Biochemist: The target is a DnaA N-terminal domain-containing protein from Sporomusa, possibly just one domain of it: MAQIAAQSDLTLLWHQILQDLKKEMIKPLFDTWITNIVPIELNDSDLIVGTPKQFVKEWLEGRYNELLKDFVTKYTGKDLNIVYVNLDTALPIPEKSELRPLTQIEKLLRDFQGLTSEKQKKVIEFVEVLQTMD

The starting nanobody, numbered sequentially along its chain, is: QVKLQQSGGGLVQPGGSLRLSCAASESIFRINIFGWYRQAPGNQRELVATIYRGGYAQYADSVKGRFTISRDNAKNTVYLQMNNLEPGDTAVYYCNLIDFRTGNEPKNYWGQGTQVTVSS

Here is the predicted structure of the unmutated complex.
Amino acid sequence: MAQIAAQSDLTLLWHQILQDLKKEMIKPLFDTWITNIVPIELNDSDLIVGTPKQFVKEWLEGRYNELLKDFVTKYTGKDLNIVYVNLDTALPIPEKSELRPLTQIEKLLRDFQGLTSEKQKKVIEFVEVLQTMD
Amino acid sequence: QVKLQQSGGGLVQPGGSLRLSCAASESIFRINIFGWYRQAPGNQRELVATIYRGGYAQYADSVKGRFTISRDNAKNTVYLQMNNLEPGDTAVYYCNLIDFRTGNEPKNYWGQGTQVTVSS
């Protein structure tokens, strides 16, 4: 595949959105919630993205949908819906497969439990700030 | 109803290259997710590479930088270019296509498998 990065395709759009989100989010949150989202498809009405787990899908729908739509509108000029697909259930996985790593939420919980109480409090305070962001 | 015909496998020395092909009997334009899986004897089938309809691709850590998934809608074919092959890449490789626009359950289509053997 030659010079695909110069085209206004879904990969280019998603790259632009990721660059903007990196500027707006601290690294641990970006790595937890955004890094593992994959762009599946863009059509006339919808941007379809994949998430690794059901609760990641639900959290993004509840917390980040409007922010993502703002950036999608910025780059497409269209008011598209964002459809979130849980890849854990959409991809064919062998019944005996245990190859999936911890989800970002599971990693966050593990890492959170390893923090001092003071640092845990600061993380909770930061989450509350994010919940009030425009 | 979609039939997948795989080709391009075989025996190759370490460091060699192969390109696997997966030709569909019908248009793949509407297919949402394309994947390559592999299964060595006695092991579980594992995901190797995925390409989404929008062009984004993902790879297992063990093959990053060596394998490239691609598709050609005009030829209704999905490819896996495998470079710098190692003995650990020996497996039967399967292509998979997922269509979830049907309004019902996602439909999975599997190829018949092709053997790749990396040995001196």
């Amino acid at each position: 595949m030659a010079q695909i990065a110069a085209q206004s395709d879904l990969t280019l759009l998603w790259h632009q959105i990721l660059q903007d989100l990196k500027k707006e989010m601290i690294k641990p949150l970006f790595d937890t919630w955004i890094t593992n989202i994959v762009p599946i498809e863009l059509n006339d009405s919808d941007l379809i993205v994949g998430t690794p787990k059901q609760f990641v899908k639900e959290w993004l729908e509840g917390r980040y949908n409007e922010l993502l739509k703002d950036f999608v509108t910025k780059y497409t000029g269209k008011d598209l819906n964002i459809v979130y697909v849980n890849l854990d259930t959409a991809l064919p996985i062998p019944e005996k497969s245990e190859l999936r790593p911890l989800t970002q939420i599971e990693k966050l919980l593990r890492d959170f439990q390893g923090l001092t109480s003071e640092k845990q409090k600061k993380v909770i305070e930061f989450v509350e700030v994010l919940q009030t962001m425009d | 109803q979609v039939k997948l015909q795989q080709s391009g496998g075989g025996l190759v020395q370490p460091g060699g290259s192969l390109r696997l092909s997966c030709a569909a009997s019908e248009s793949i334009f509407r297919i949402n997710i394309f994947g390559w899986y592999r299964q060595a004897p006695g092991n579980q089938r594992e995901l190797v590479a995925t390409i989404y309809r929008g062009g984004y691709a993902q790879y297992a850590d063990s093959v990053k930088g060596r394998f490239t998934i691609s598709r050609d809608n005009a030829k209704n074919t999905v490819y896996l270019q495998m470079n710098n092959l190692e003995p650990g890449d020996t497996a039967v490789y399967y292509c998979n296509l997922i269509d979830f626009r049907t309004g019902n359950e996602p439909k999975n289509y599997w190829g018949q498998g092709t053997q790749v053997t990396v040995s001196s």

Structural biologist: All structures and changes in binding here are computed, and none is confirmed by measurement.

Biochemist: What happens with tyrosine 52 to phenylalanine in CDR2 and glycine 103 to proline in CDR3?

Structural biologist: The design scores below its parent, the starting nanobody. Tyr52 lies against the target's Val38 and Ile40 in the parent, while Gly103 has no lasting contact. The mutant has no reliable predicted placement, so I can't separate losing the hydroxyl from stiffening the loop.

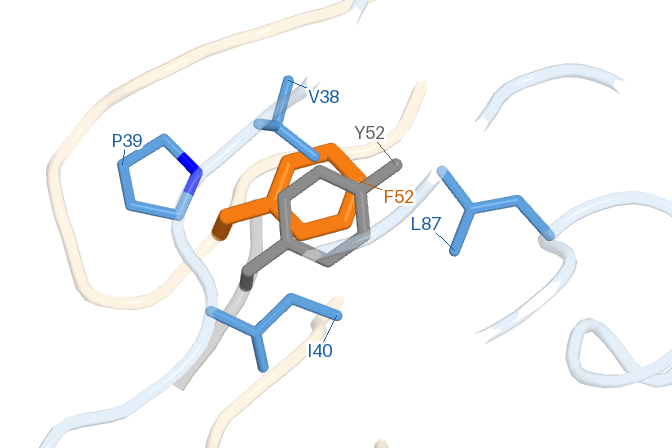
Tyrosine 52 to phenylalanine, with the old side chain gray, the new one orange, and the target's Val38, Pro39, Ile40 and Leu87 blue. Each close-up shows one of several predicted models, with close polar atoms joined by dashes; the text goes by what most predictions agree on, which may be fewer bonds.

Biochemist: And phenylalanine 100 to tyrosine, in CDR3?

Structural biologist: Computed binding goes up, and this becomes the parent. Phe100 rests on the target's Ile40, whereas Tyr100 rests on Leu87 and hydrogen bonds to its backbone, probably through the added hydroxyl. The nanobody also shifts, bringing its Tyr56 against the target's Thr11 and Trp14, although Asn32 loses its hydrogen bond to the target's Glu41 and Ile98 leaves Leu91. The gain may reflect the new seating as well as the new bond.

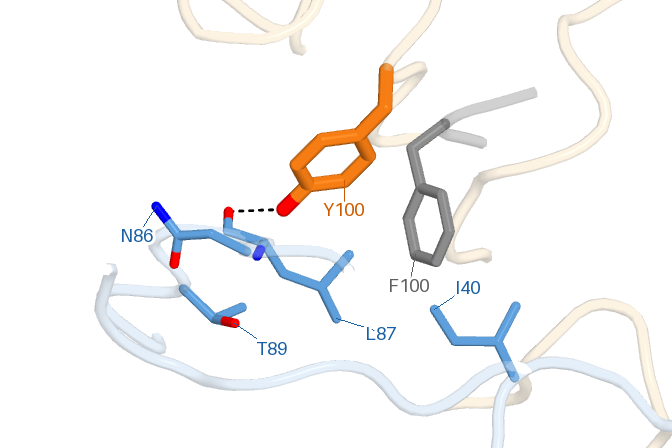
Phenylalanine 100 to tyrosine, with the target's Ile40, Asn86, Leu87 and Thr89.

Biochemist: What about isoleucine 98 to valine, in the same loop?

Structural biologist: That is predicted to be damaging. Ile98 has no persistent contact in this parent, and Val98 meets the target's Ala90. But the nanobody moves: its Asn96 reaches the target's Pro92, while Tyr56 leaves Trp14 and Tyr100 loses its bond to Leu87. Those losses plausibly outweigh the gains.

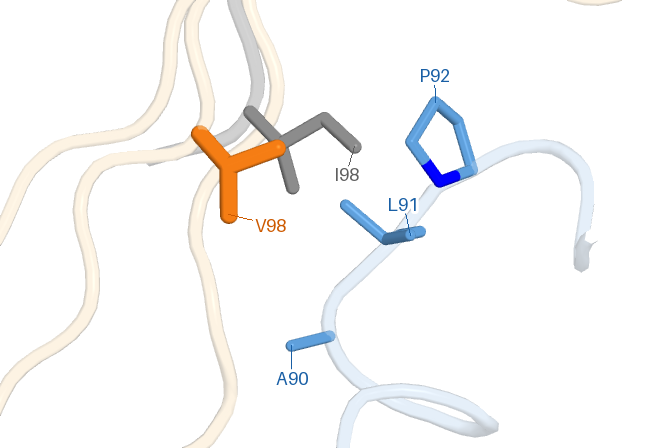
Isoleucine 98 to valine, with the target's Ala90, Leu91 and Pro92.

Biochemist: Suppose we combine phenylalanine 34 to methionine in CDR1 with tyrosine 52 to phenylalanine and tyrosine 56 to tryptophan in CDR2.

Structural biologist: Computed binding goes down. Neither residue at 34 holds a contact with the target. Phe52 keeps Val38 and Ile40 and adds Leu87, while Trp56 extends to the target's His15 and gains a backbone hydrogen bond with Thr11. The binder shifts and recovers some contacts, including Asn32 with Glu41, but its Tyr100 comes away from Leu87 entirely. That may be the cost, though no single mutation can be blamed.

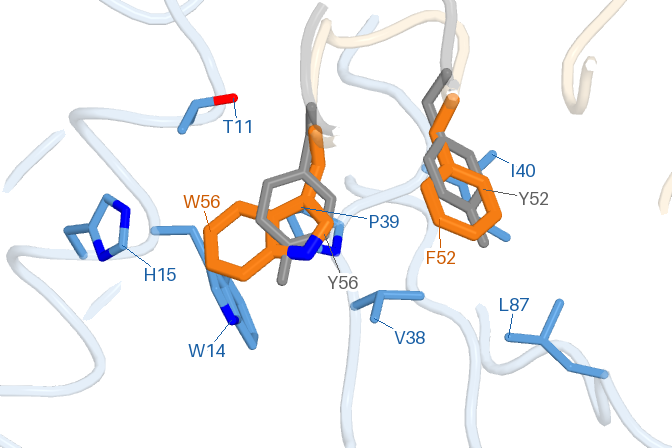
Tyrosine 56 to tryptophan and tyrosine 52 to phenylalanine, with the old binder laid onto the new pose, near the target's Thr11, Trp14, His15, Val38 and Ile40.

Biochemist: How about isoleucine 33 to threonine in CDR1, tyrosine 56 to tryptophan and tyrosine 100 to lysine?

Structural biologist: This design scores far below the parent. There, Ile33 only grazes the target's Leu87 and Thr89, Tyr56 covers Thr11, Trp14, Val38 and Pro39, and Tyr100 holds Leu87. The mutant cannot be placed with confidence. A charged lysine may suit that nonpolar surface poorly, but it isn't tested alone.

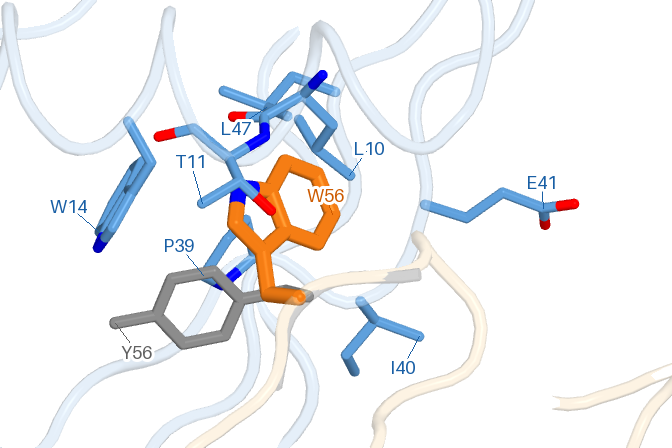
Tyrosine 56 to tryptophan, with the variant laid onto the earlier design's pose, near the target's Thr11, Trp14, Pro39 and Ile40.

Biochemist: And tyrosine 56 to tryptophan with alanine 57 to threonine and tyrosine 100 to leucine?

Structural biologist: The combination is predicted to be advantageous, and all three mutations carry forward. Trp56 covers the same patch as the tyrosine, and its larger ring adds the target's His15. Ala57 brushes the target's Thr11, whereas Thr57 makes no regular contact. Leu100 gives up Leu87 and its hydrogen bond to settle on Ile40 and Val85, a natural match of aliphatic side chains. As the binder shifts, Asn32 regains the target's Glu41, Gln58 meets Val38 and Asn96 meets Pro92. The credit belongs to the set, especially as Trp56 also appears in designs that score lower.

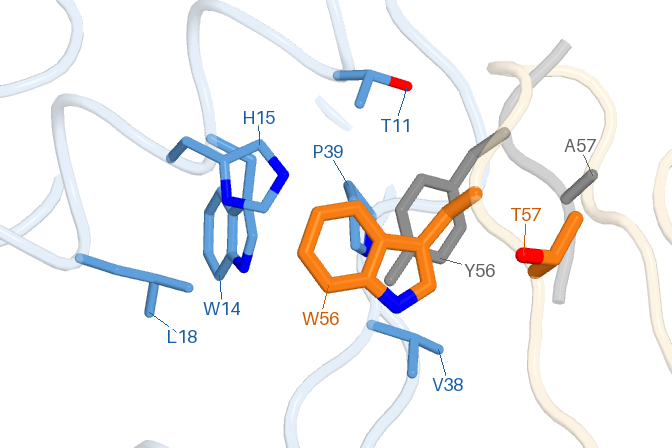
Tyrosine 56 to tryptophan and alanine 57 to threonine, with the target's Thr11, Trp14, His15, Val38 and Pro39.

Biochemist: Within CDR3, what do leucine 100 to phenylalanine, glycine 103 to proline and proline 106 to alanine do?

Structural biologist: They bring computed binding down. Phe100 keeps the target's Ile40 and Val85 and adds Ala90, but Ala106 loses the contact that Pro106 makes with Ala90. Position 103 stays clear of the target either way. Moving a proline could also alter the loop's preferred shape, so the cause is unresolved.

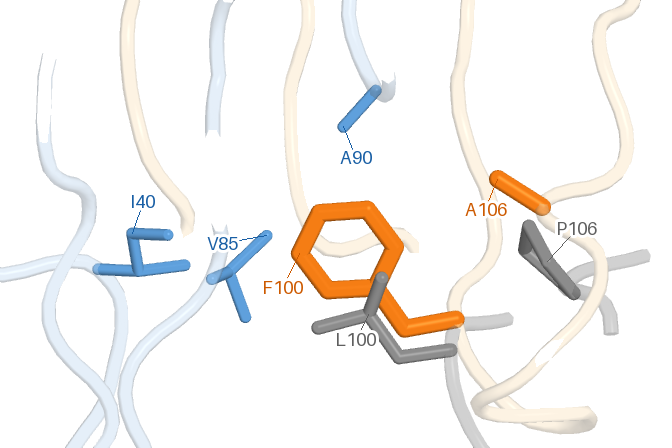
Leucine 100 to phenylalanine and proline 106 to alanine, with the target's Ile40, Val85 and Ala90.

Biochemist: What does arginine 53 to asparagine do in CDR2?

Structural biologist: It is predicted to be severely damaging. Arg53 forms a backbone-to-backbone hydrogen bond with the target's Ile40, and its side chain lies along Glu41 and makes a salt bridge with it. Asn53 keeps the backbone bond and hydrogen bonds to Glu41, but has no charge to offer. The binder's Asn32 also loses Glu41 and Leu100 loses Val85, although Asn108 gains a bond to Ala90's backbone. A neutral hydrogen bond seems a poor substitute for the charge pair.

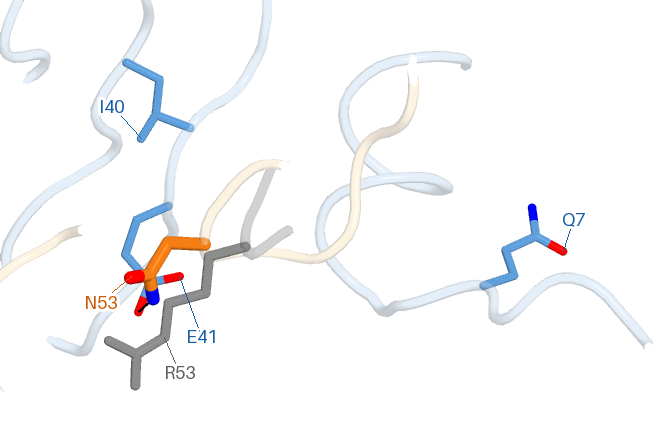
Arginine 53 to asparagine, with the target's Gln7, Ile40 and Glu41.

Biochemist: And glycine 55 to leucine, nearby?

Structural biologist: It scores below the parent. Gly55 only skims the target's Gln7 and Thr11. Leu55 does lean on Gln7, but the binder's Asn96 loses Pro92. A greasy side chain probably gains little against a polar glutamine, and the loop may need glycine's flexibility.

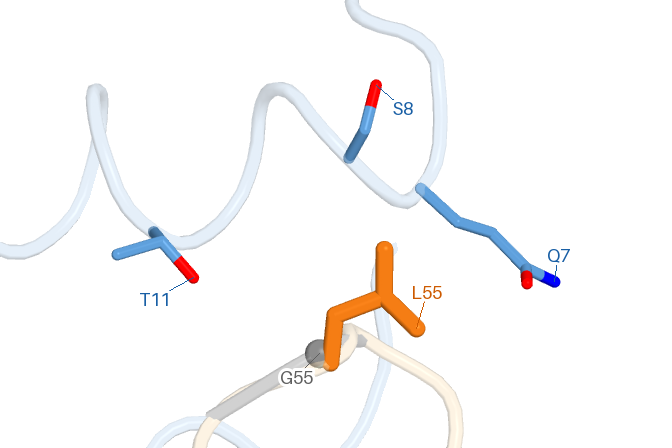
Glycine 55 to leucine, with the target's Gln7, Ser8 and Thr11.

Biochemist: What about its neighbour, glycine 54 to leucine?

Structural biologist: Computed binding goes down sharply. Gly54, like Arg53, pairs its backbone with that of the target's Ile40, and with leucine no dependable pose emerges. My inference is that such a close approach leaves no room for a bulky side chain, or needs a backbone shape that favors glycine.

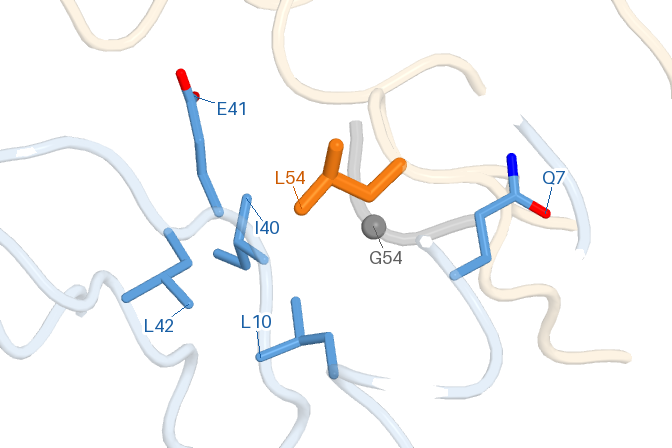
Glycine 54 to leucine, with the target's Gln7, Leu10, Ile40, Glu41 and Leu42.

Biochemist: How does the design with arginine 53 to serine, tryptophan 56 to tyrosine and leucine 100 to tyrosine fare?

Structural biologist: It scores far below the parent. Ser53 bonds to the backbone of the target's Ile40 but has no salt bridge, Tyr56 doesn't reach His15, and Tyr100 trades Ile40 and Val85 for Leu87. The binder shifts so that its Ile31 takes up Ile40 and Val85 and Tyr37 bonds to Pro92's backbone, while Asn32, Gln58 and Pro106 lose their partners. Both tyrosines belong to an earlier parent, so I suspect the serine most.

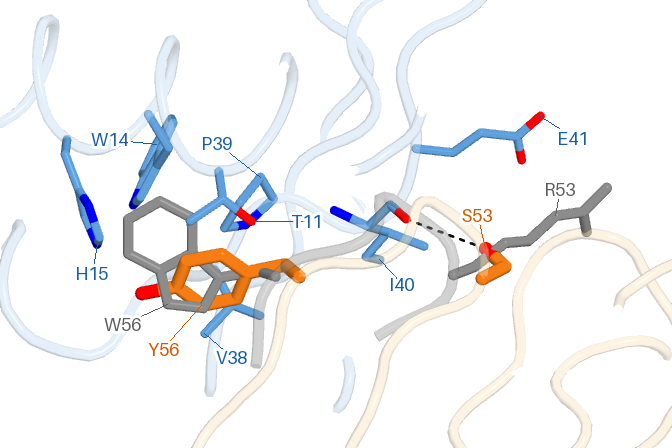
Tryptophan 56 to tyrosine and arginine 53 to serine, with the old binder laid onto the new pose, near the target's Trp14, His15, Ile40 and Glu41.

Biochemist: And arginine 53 to serine alone?

Structural biologist: Here too, computed binding goes down steeply. Ser53 hydrogen bonds to the target's Glu41 and Ile40's backbone, but the salt bridge and backbone pairing are gone. The binder's Ile31 and Ile98 pick up contacts, while Asn32, Ile33 and Gln58 lose some. Both serine and asparagine can bond to Glu41, which suggests that arginine's charge and reach are what count.

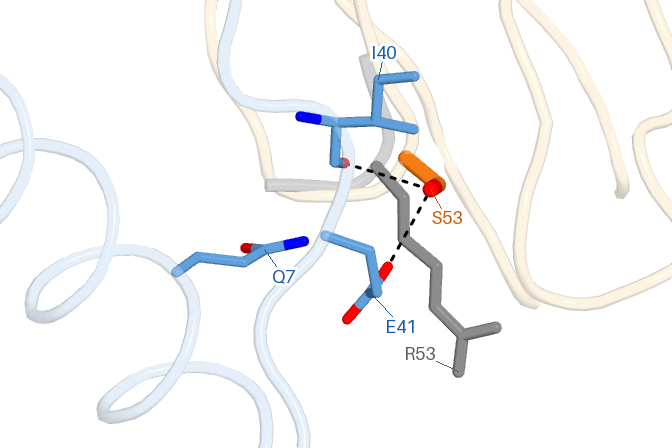
Arginine 53 to serine, with the target's Gln7, Ile40 and Glu41.

Biochemist: What comes of glutamine 58 to tryptophan, in CDR2?

Structural biologist: It is predicted to be tolerated, with about the same outcome as the parent, so glutamine stays. Gln58 touches the target's Val38, and Trp58 finds no stable partner. That contact appears to contribute little.

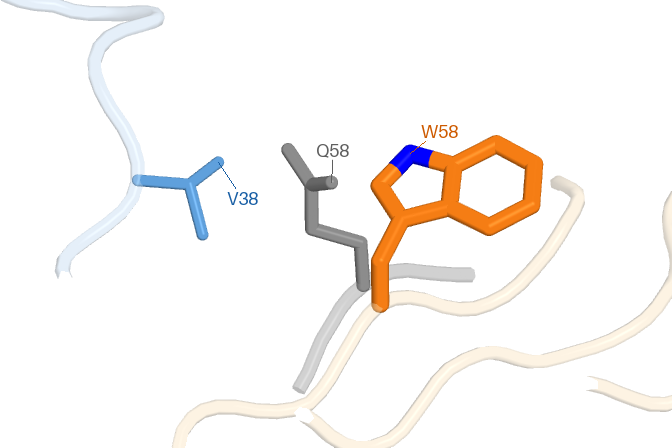
Glutamine 58 to tryptophan, with the target's Val38.

Biochemist: And phenylalanine 29 to serine in CDR1, together with isoleucine 98 to valine?

Structural biologist: The pair scores above the parent and carries forward. Neither residue at 29 engages the target. Ile98 now sits on the target's Leu91 and Pro92, whereas the shorter Val98 only brushes them and Ala90, and the framework's Tyr37 loses Pro92. The contacts don't explain the gain. Valine alone is predicted to be damaging in an earlier parent, so either the serine or the changed surroundings may matter.

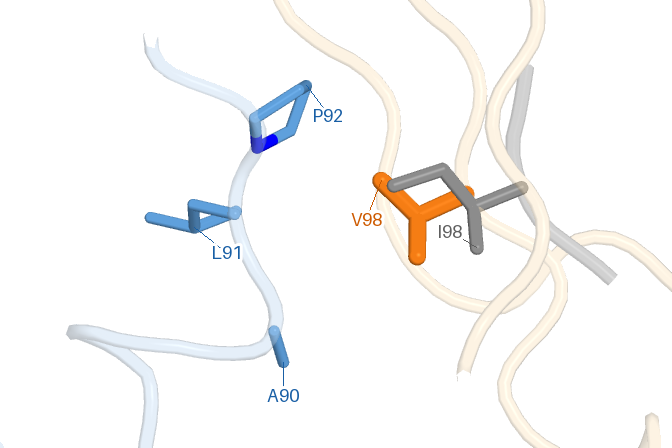
Isoleucine 98 to valine, with the target's Ala90, Leu91 and Pro92.

Biochemist: What about leucine 100 to phenylalanine on its own?

Structural biologist: Computed binding goes down, so leucine stays. Phe100 retains the target's Ile40 and Val85 and adds Ala90, but the binder's Ile33 loses Ile40. The rigid ring may fit less comfortably beside its neighbours, despite touching more of the target.

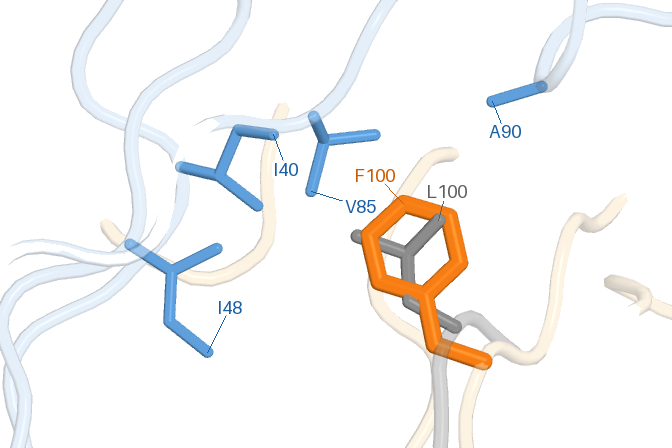
Leucine 100 to phenylalanine, with the target's Ile40, Ile48, Val85 and Ala90.

Biochemist: Which design is best overall?

Structural biologist: The one with phenylalanine 29 to serine, tyrosine 56 to tryptophan, alanine 57 to threonine, isoleucine 98 to valine and phenylalanine 100 to leucine. It scores far above the start, with a confidently predicted interface, and its sequence is: QVKLQQSGGGLVQPGGSLRLSCAASESISRINIFGWYRQAPGNQRELVATIYRGGWTQYADSVKGRFTISRDNAKNTVYLQMNNLEPGDTAVYYCNLVDLRTGNEPKNYWGQGTQVTVSS

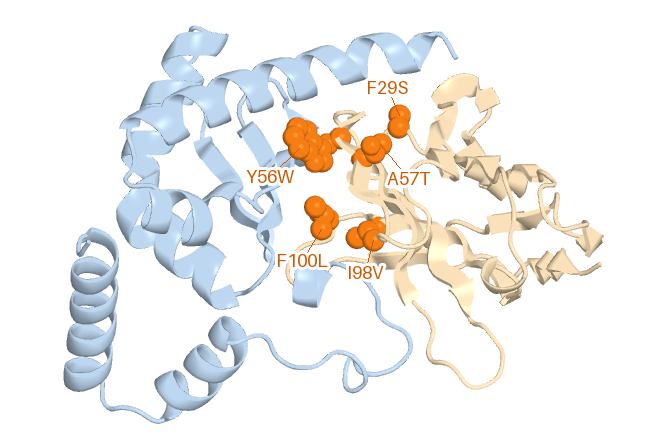
The whole final complex, with the target pale blue, the binder pale orange and side chains that differ from the start as orange spheres.

Biochemist: So what does this target want from a binder?

Structural biologist: The predictions favor a CDR2 held against the target's strand from Val38 to Glu41. That means a long, positive arginine at 53 for Glu41, and glycine at 54 for backbone pairing with Ile40, with another glycine at 55. The binder's Asn32 also bonds to Glu41.

Around this anchor they favor largely nonpolar packing: Tyr52 on the target's Val38, Ile40 and Leu87, Ile33 on Ile40 and Leu91, and a broad aromatic at 56 spanning Thr11, Trp14, His15, Val38 and Pro39. Tryptophan there is supported only in combination. At 100, both tyrosine bonded to Leu87 and leucine on Ile40 and Val85 score above phenylalanine in their respective settings. The binder's Asn96, Asn108 and Trp110 gather around the target's Pro92, and Pro106 covers Ala90.

The predictions argue against short neutral residues at 53, bulk at 54 or 55, and assuming that an extra contact helps when it costs others elsewhere.